Shaping a minibinder to a clostridial AdoMet activation domain

How can a small helical protein grip a surface that mixes oily side chains, charged groups and glycine-rich loops? It has to cover nonpolar patches without crowding them, and any polar group it takes away from water needs a new partner. Here the surface belongs to an AdoMet activation domain-containing protein from a Clostridia bacterium, and the binder has 63 residues in two helices. Every structure and binding effect described is a computed prediction, with no experiment behind it.

Target sequence: MNHTDVLYREIEPKRLVPDERELAARLGGGCMILSADESLEELYEIMRPRYSAVRVPVSYEDSAVLIDGYRIESEGLMKNLSGAAEAYLIAVTLGTEVDTYLHRLGFLSGARRFAADAVASALAEALVCLADRELSCSLDCRPRFSPGYGDLPLSYQEVLLERVNGESLLGIRLTDTSFMLPSKSITAIMGIM

Starting binder: NELKEMIERLNKRMFYLMDQIKQLEHKAANNPDAKQQYEQLMEQAIAVYGIIEELEEIEAKQQ

A model of the two together, with the target as the first chain:
């Protein structure tokens, strides 16, 4: 069932700039720049960056957080939210063509696939940071917190994706092992103070 | 030639490393042994990547 209060945005690919420090960490320093630049240009041509988000009420019980009425037992999330009365639920993706591209590179060069994967991951992070900035404009927001991190159960991933129309708007599906496809997809909760 | 053969063998090792990293990735969030193994494989992948890049630069200059 599609929710009618979900915000959807398509993002022009060149607005996404991968963080150089993140790339260096993923690739081991300066010798990677030529391969990363080539991968970046190819990714800009094929990716379709998009995000969806919804602003929902948050409330608290003694040992749980209720996000849009859904009860979650997570000390990490409770500490992260720090008493916020609302939150954004956010999902972003670079799209399925990125997965196809990375798969194709695997037949050509393991090194090129490794570099392209690092660039794509940095671009996905740039996308969620862009969404964060757009959604938090004029608001006092907490840092993002994702299902599967800390003690927040990965099982919340399915609930979050359903709430933001993740399949219908972004094409995001969960595998039997609860991983997202397309692979360069990110979900998060962002508390609003 | 020997340079091309070395690059090919290293790319095969990279495929192996990336496959192992992918299998461990979903376990690493909740299993300390899996997390340690994941990080060690990532360090190996980074090292192999750097070597391939240097060898490909040498190969390009030989043309």
């Amino acid at each position: 069932m599609n929710h009618t209060d979900v915000l959807y945005r398509e993002i022009e690919p060149k607005r996404l700039v991968p963080d150089e420090r993140e790339l260096a960490a993923r690739l081991g320093g300066g010798c990677m720049i030529l391969s990363a630049d080539e991968s970046l240009e190819e990714l800009y041509e094929i990716m379709r960056p998009r995000y969806s988000a919804v602003r929902v009420p948050v409330s608290y019980e003694d040992s749980a957080v209720l996000i849009d009425g859904y009860r979650i037992e997570s000390e990490g999330l409770m500490k992260n939210l720090s008493g916020a009365a609302e939150a954004y639920l956010i999902a972003v993706t670079l799209g399925t063509e990125v997965d196809t591209y990375l798969h194709r590179l695997g037949f050509l060069s393991g090194a090129r696939r490794f570099a392209a994967d690092a660039v794509a991951s940095a671009l996905a992070e740039a996308l969620v940071c862009l969404a964060d900035r757009e959604l938090s404009c004029s608001l006092d927001c907490r840092p993002r917190f994702s299902p599967g991190y800390g003690d927040l159960p990965l099982s919340y991933q399915e609930v979050l994706l359903e709430r933001v129309n993740g399949e219908s708007l972004l094409g995001i599906r969960l595998t039997d092992t609860s991983f997202m496809l397309p692979s360069k997809s990110i979900t998060a909760i962002m508390g609003i103070m | 030639n020997e340079l091309k053969e070395m690059i090919e063998r290293l790319n095969k090792r990279m495929f192996y490393l990336m496959d192992q990293i992918k299998q461990l990735e979903h376990k690493a969030a909740n299993n300390p042994d899996a997390k340690q193994q994941y990080e060690q494989l990532m360090e190996q992948a980074i090292a192999v990547y750097g070597i391939i890049e240097e060898l490909e630069e040498i190969e390009a200059k030989q043309q």

Each design is made from, and compared with, the best one so far, called the template. Mutations are always in the binder.

What happens when F15T replaces an aromatic ring in the first helix with a small polar group? The starting binder has no reliable docked position, so F15 has no known partners. The mutation is predicted to weaken binding and is dropped. The variant also fails to settle on the target, leaving no contacts to explain the result.

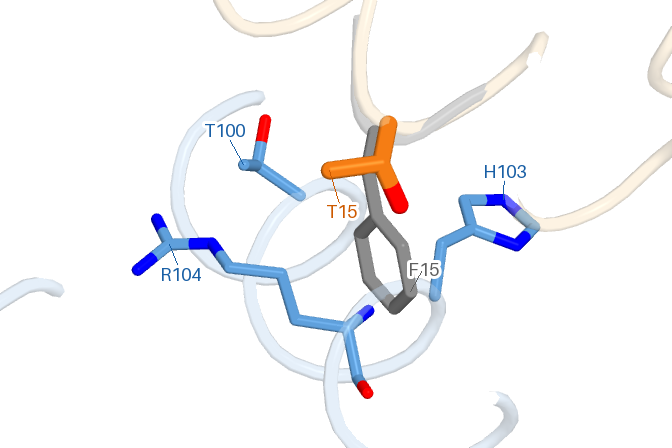
F15T near target T100, H103 and R104, with the old binder laid onto the new pose; close-ups show old side chains in gray, new ones in orange and target residues in blue. The close-ups each come from a single predicted structure, whose polar contacts are dashed; the text follows the consensus of the predictions, so the two can differ.

How does the binder respond to A29K/E53Y, one mutation in each helix? Neither original residue has a defined contact. This design comes out ahead in the prediction and becomes the template. It now docks, with K29 against target G148 and Y149, and Y53 against target C31. Both new side chains offer more nonpolar surface, which may help anchor the helices, but their contributions cannot be separated.

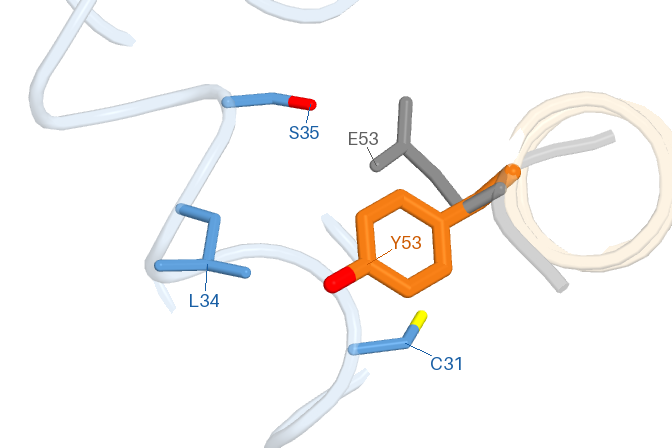
E53Y with target C31, L34 and S35.

Does it matter where a side chain branches, as in I52L? Binder I52, in the second helix, rests on target A111. The modelled interaction gets stronger, and L52 is kept. Leucine reaches target G110 as well as A111, and binder E56 gains a hydrogen bond to target S109, although binder N11 loses some contacts with G110 and A111. Branching farther from the backbone probably suits this patch of very small residues.

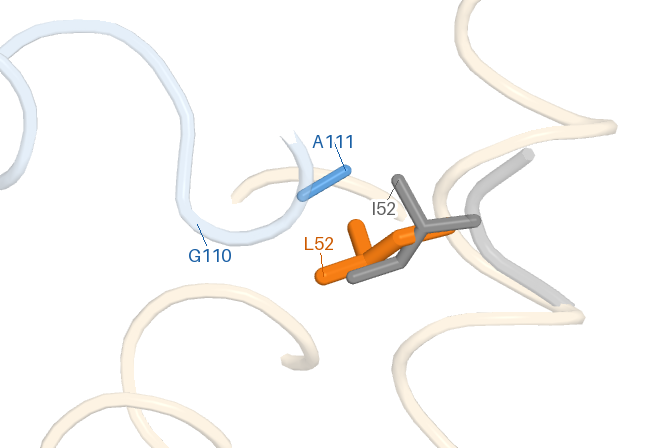
I52L with target G110 and A111.

What does A45M/I46T/Y53R do to the second helix? In the template, A45 touches target F114, I46 touches R26 and F114, and Y53 lies on S35. The design underperforms badly in silico and is discarded. No dependable docking remains. Crowding at 45, lost nonpolar surface at 46 and the missing ring at 53 are all plausible causes, and none is isolated.

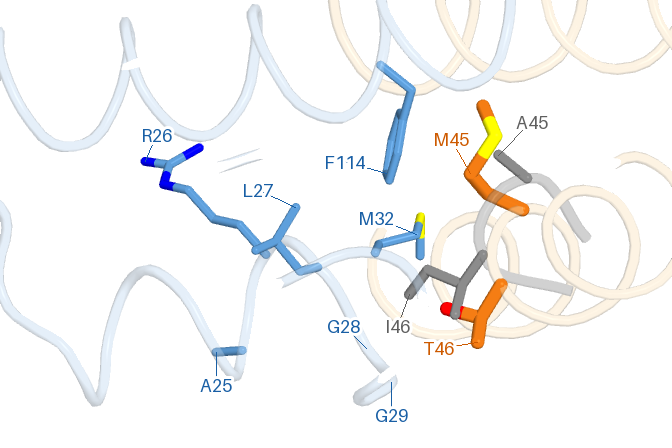
I46T and A45M with target A25, R26, L27, G28, G29, M32 and F114.

What follows from N11T in the first helix? Binder N11 hydrogen-bonds to the backbone of target G110. The mutation is predicted to strengthen binding and joins the template. T11 only grazes G110, but binder E56 now bonds to that backbone and rests against target S109, while binder F15 meets target R113. Binder M18 and H26 lose contact with target R113 and F179, respectively. The benefit may be indirect, with a shorter side chain letting its neighbors settle differently.

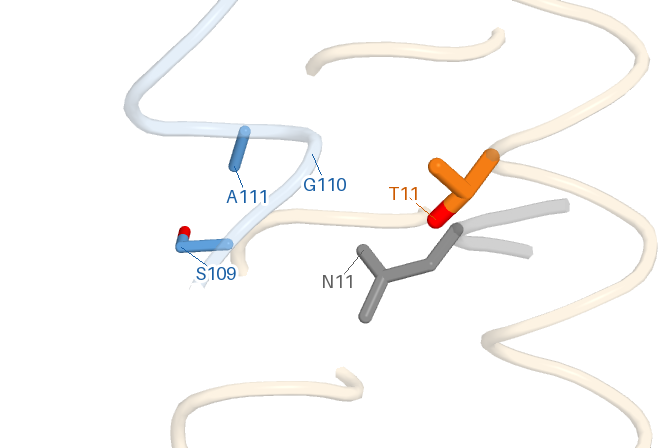
N11T with target S109, G110 and A111.

What is a hydroxyl worth, as tested by Y49F? Binder Y49, in the second helix, sits among target L27, A111, F114 and A115. Predicted binding is essentially unchanged, so the template keeps tyrosine. Phenylalanine retains those partners and adds target C31, while binder N30 gains a hydrogen bond to the backbone of target G150. The ring seems to do most of the work in this nonpolar pocket.

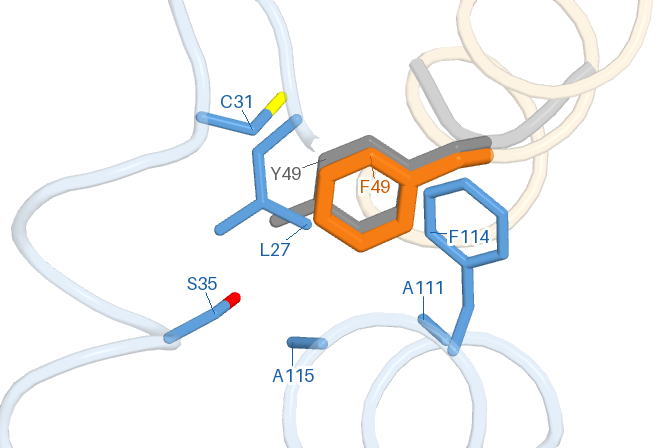
Y49F with target L27, C31, S35, A111, F114 and A115.

How does K22H/N30T/A60E fare? Binder N30, at the end of the first helix, touches target G150, while K22 and A60 have no lasting partners. The trio outperforms the template in silico, and all are carried forward. T30 lies against target Y149 and hydrogen-bonds to the G150 backbone, E60 forms a salt bridge with target R112, and H22 brushes target F179. Binder H26 also gains a bond to the backbone of target P147. Better pairing with this loop and the matched charges could both help, though no single mutation can claim the gain.

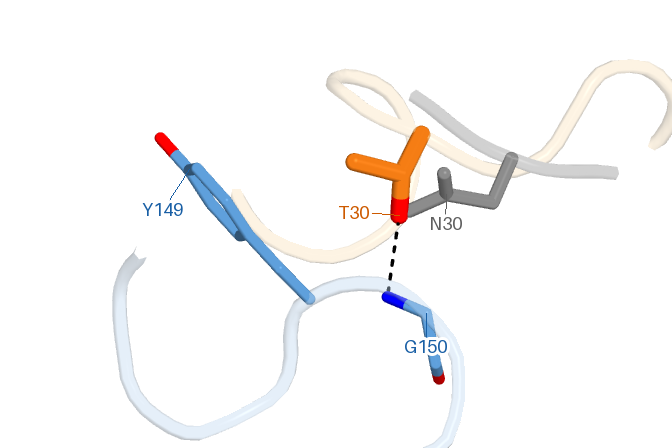
N30T with target Y149 and G150.

What comes of T11Y/H22F/Y49M? Binder T11 and H22 make only light contact, with target G110 and F179 respectively. Y49 fills its pocket, now including target M32, and hydrogen-bonds to target S35. The modelled interaction gets much weaker, and the template stays. The variant has no convincing pose. A bulky residue at 11 or loss of the ring at 49 could be responsible, but so could the change at 22.

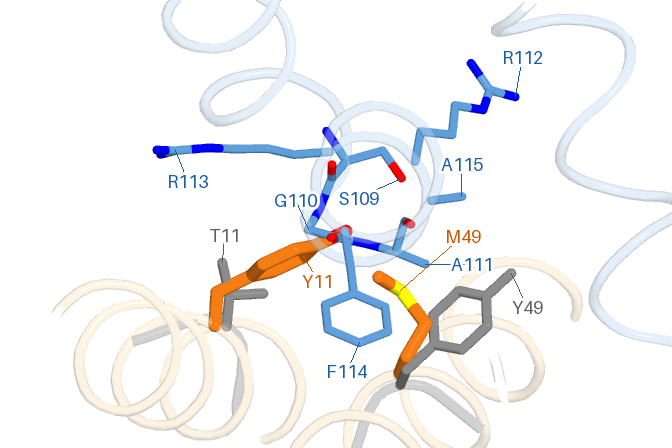
Y49M and T11Y with target S109, G110, A111, R112, R113, F114 and A115, the variant laid onto the earlier design's pose.

How does a longer, nonpolar side chain behave in T30M? Binder T30 touches target Y149 and bonds to the G150 backbone. This design comes out behind in the prediction, so threonine remains. Methionine contacts target F145, Y149 and G150, but the hydrogen bond is gone. Wider contact apparently does not make up for leaving that backbone without its partner.

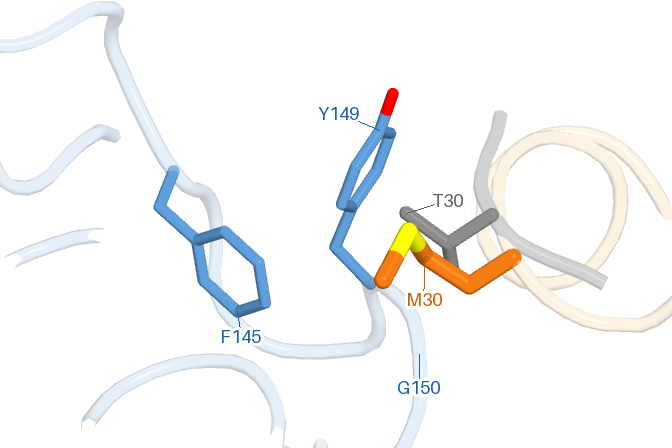
T30M with target F145, Y149 and G150.

What is the effect of M14L/G50K? Binder M14, in the first helix, rests on target F114, and G50, in the second, scarcely reaches target M32. The pair is predicted to strengthen binding and enters the template. L14 keeps the F114 contact, while K50 lies along target G28 and M32 and hydrogen-bonds to the G28 backbone. Binder Y53 also picks up target A111. Lysine plausibly fills a gap and steadies the helix better than glycine, although leucine may share the credit.

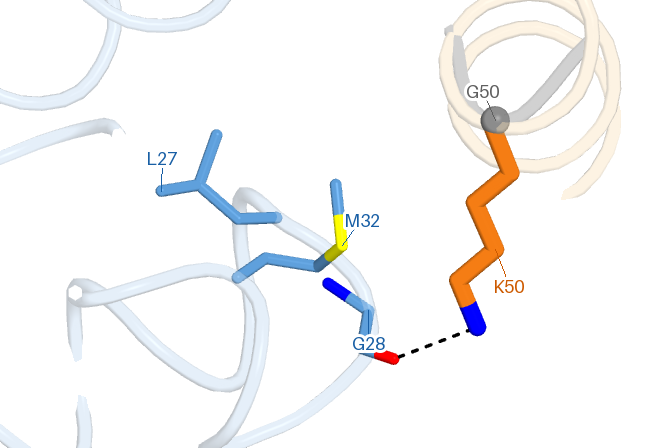
G50K with target L27, G28 and M32.

What about K29Q/A45V? Binder K29 leans on target Y149, and A45 on target F114. The design underperforms in silico and is set aside. Both new residues keep those partners, but the surroundings shift. Despite a few new contacts, binder H22 loses a hydrogen bond to target D117, binder H26 loses its bond to the P147 backbone, and binder T30 slips off Y149. Either mutation may have nudged the first helix away from its polar partners.

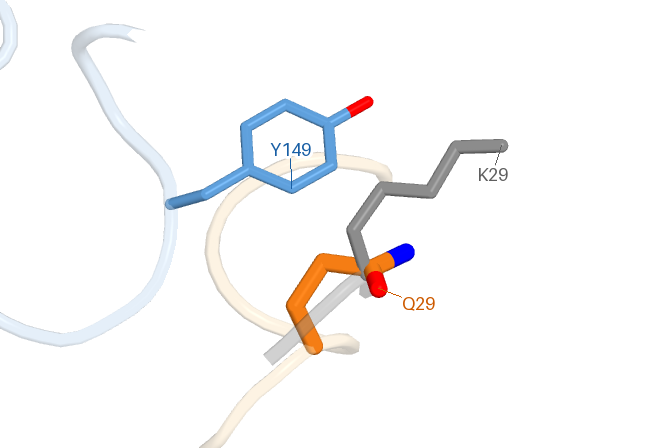
K29Q with target Y149.

How does the pocket respond to the larger ring of Y49W? Binder Y49 contacts target L27, M32, A111, F114 and A115, and bonds to S35. The design draws about level in the prediction and is not adopted. Tryptophan touches the same nonpolar residues and hydrogen-bonds to the A111 backbone instead, while binder K50 loses its packing against target G28. With phenylalanine also comparable, the pocket appears to accept aromatic rings of different sizes.

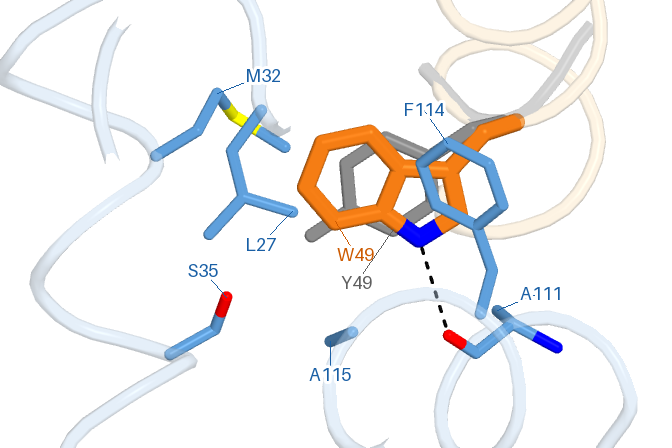
Y49W with target L27, M32, S35, A111, F114 and A115.

And what does a ring do nearby, in L52F? Binder L52 covers target G110 and A111. The mutation is predicted to weaken binding sharply, and leucine stays. F52 touches the same residues, but binder E56 loses both its packing on A111 and its hydrogen bond to that backbone. The rigid ring probably props the helix away from a surface that calls for close approach.

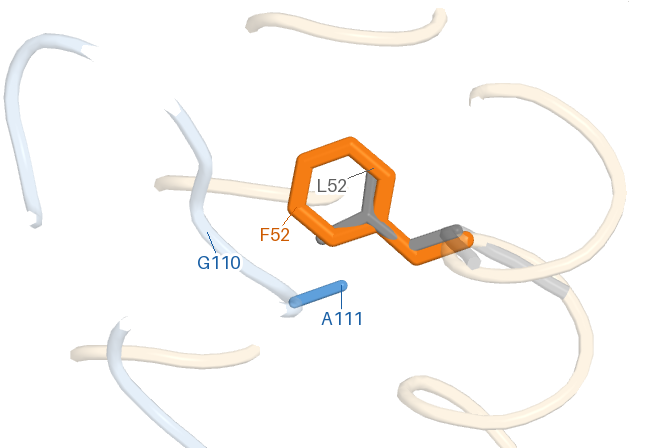
L52F with target G110 and A111.

What changes with Q23L in the first helix? Binder Q23 just skims target F179. The modelled interaction is about as strong as before, so the template keeps glutamine. Leucine does settle against F179, but this contact may be too peripheral to matter much.

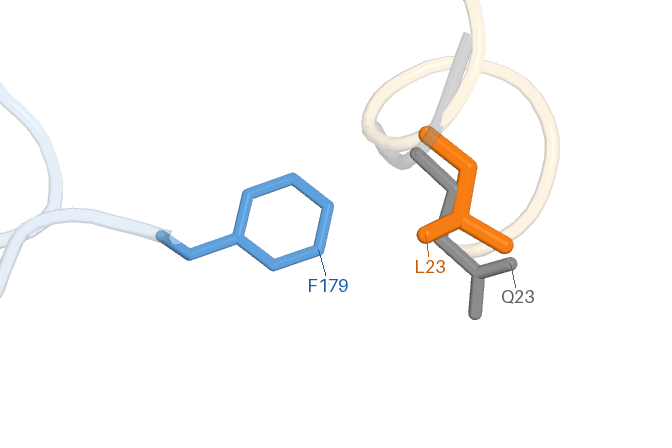
Q23L with target F179.

What does the negative charge of I46E do? Binder I46 nestles against target R26, L27 and G28. The modelled interaction gets weaker, and the mutation is not kept. Glutamate makes only glancing contact with target A25, L27 and G28, and forms no salt bridge to R26. Binder Y49 loses its bond to target S35, and binder K50 its hold on G28. Nonpolar packing at 46 likely supports these neighbors.

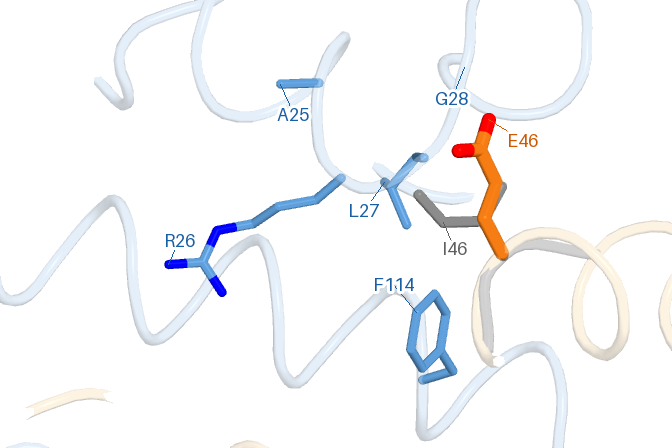
I46E with target A25, R26, L27, G28 and F114.

The best design overall carries N11T/M14L/K22H/A29K/N30T/G50K/I52L/E53Y/A60E. It comes out far ahead of the start in the prediction, with a confidently modelled interface.

Final binder: NELKEMIERLTKRLFYLMDQIHQLEHKAKTNPDAKQQYEQLMEQAIAVYKILYELEEIEEKQQ

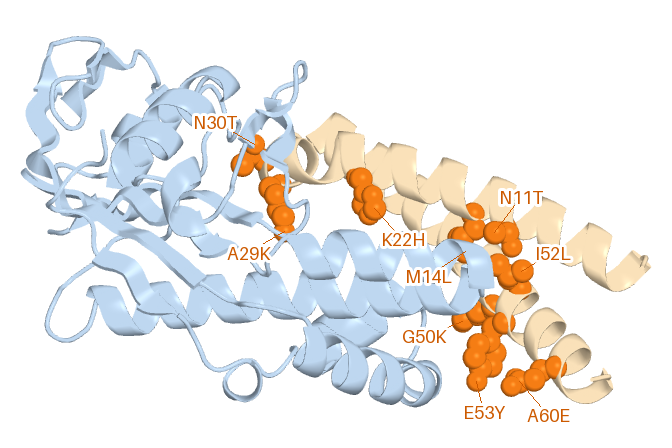
The final complex, with the target in pale blue, the binder in pale orange and side chains that differ from the start as orange spheres.

What does this target want from a binder? The predictions favor a nonpolar core around target L27, M32, A111 and F114. That means an aromatic ring at binder position 49, isoleucine at 46 and leucine at 52, the last preferred to both isoleucine and phenylalanine. Binder L14, M18 and A45 cover target F114, with F15 and Y53 extending the contact, though most of these are not tested alone in a docked design.

Around that core, the predictions favor polar side chains that reach the target's backbone: binder H26 to P147, T30 to G150, K50 to G28 and E56 to G110 and A111. Binder K29 rests on target Y149, while binder H22 and E25 pair with target D117 and R26, and threonine is preferred to asparagine at 11. The changes to avoid in these models are an acid at 46, a ring at 52 and methionine at 30, each of which costs hydrogen bonds to the target.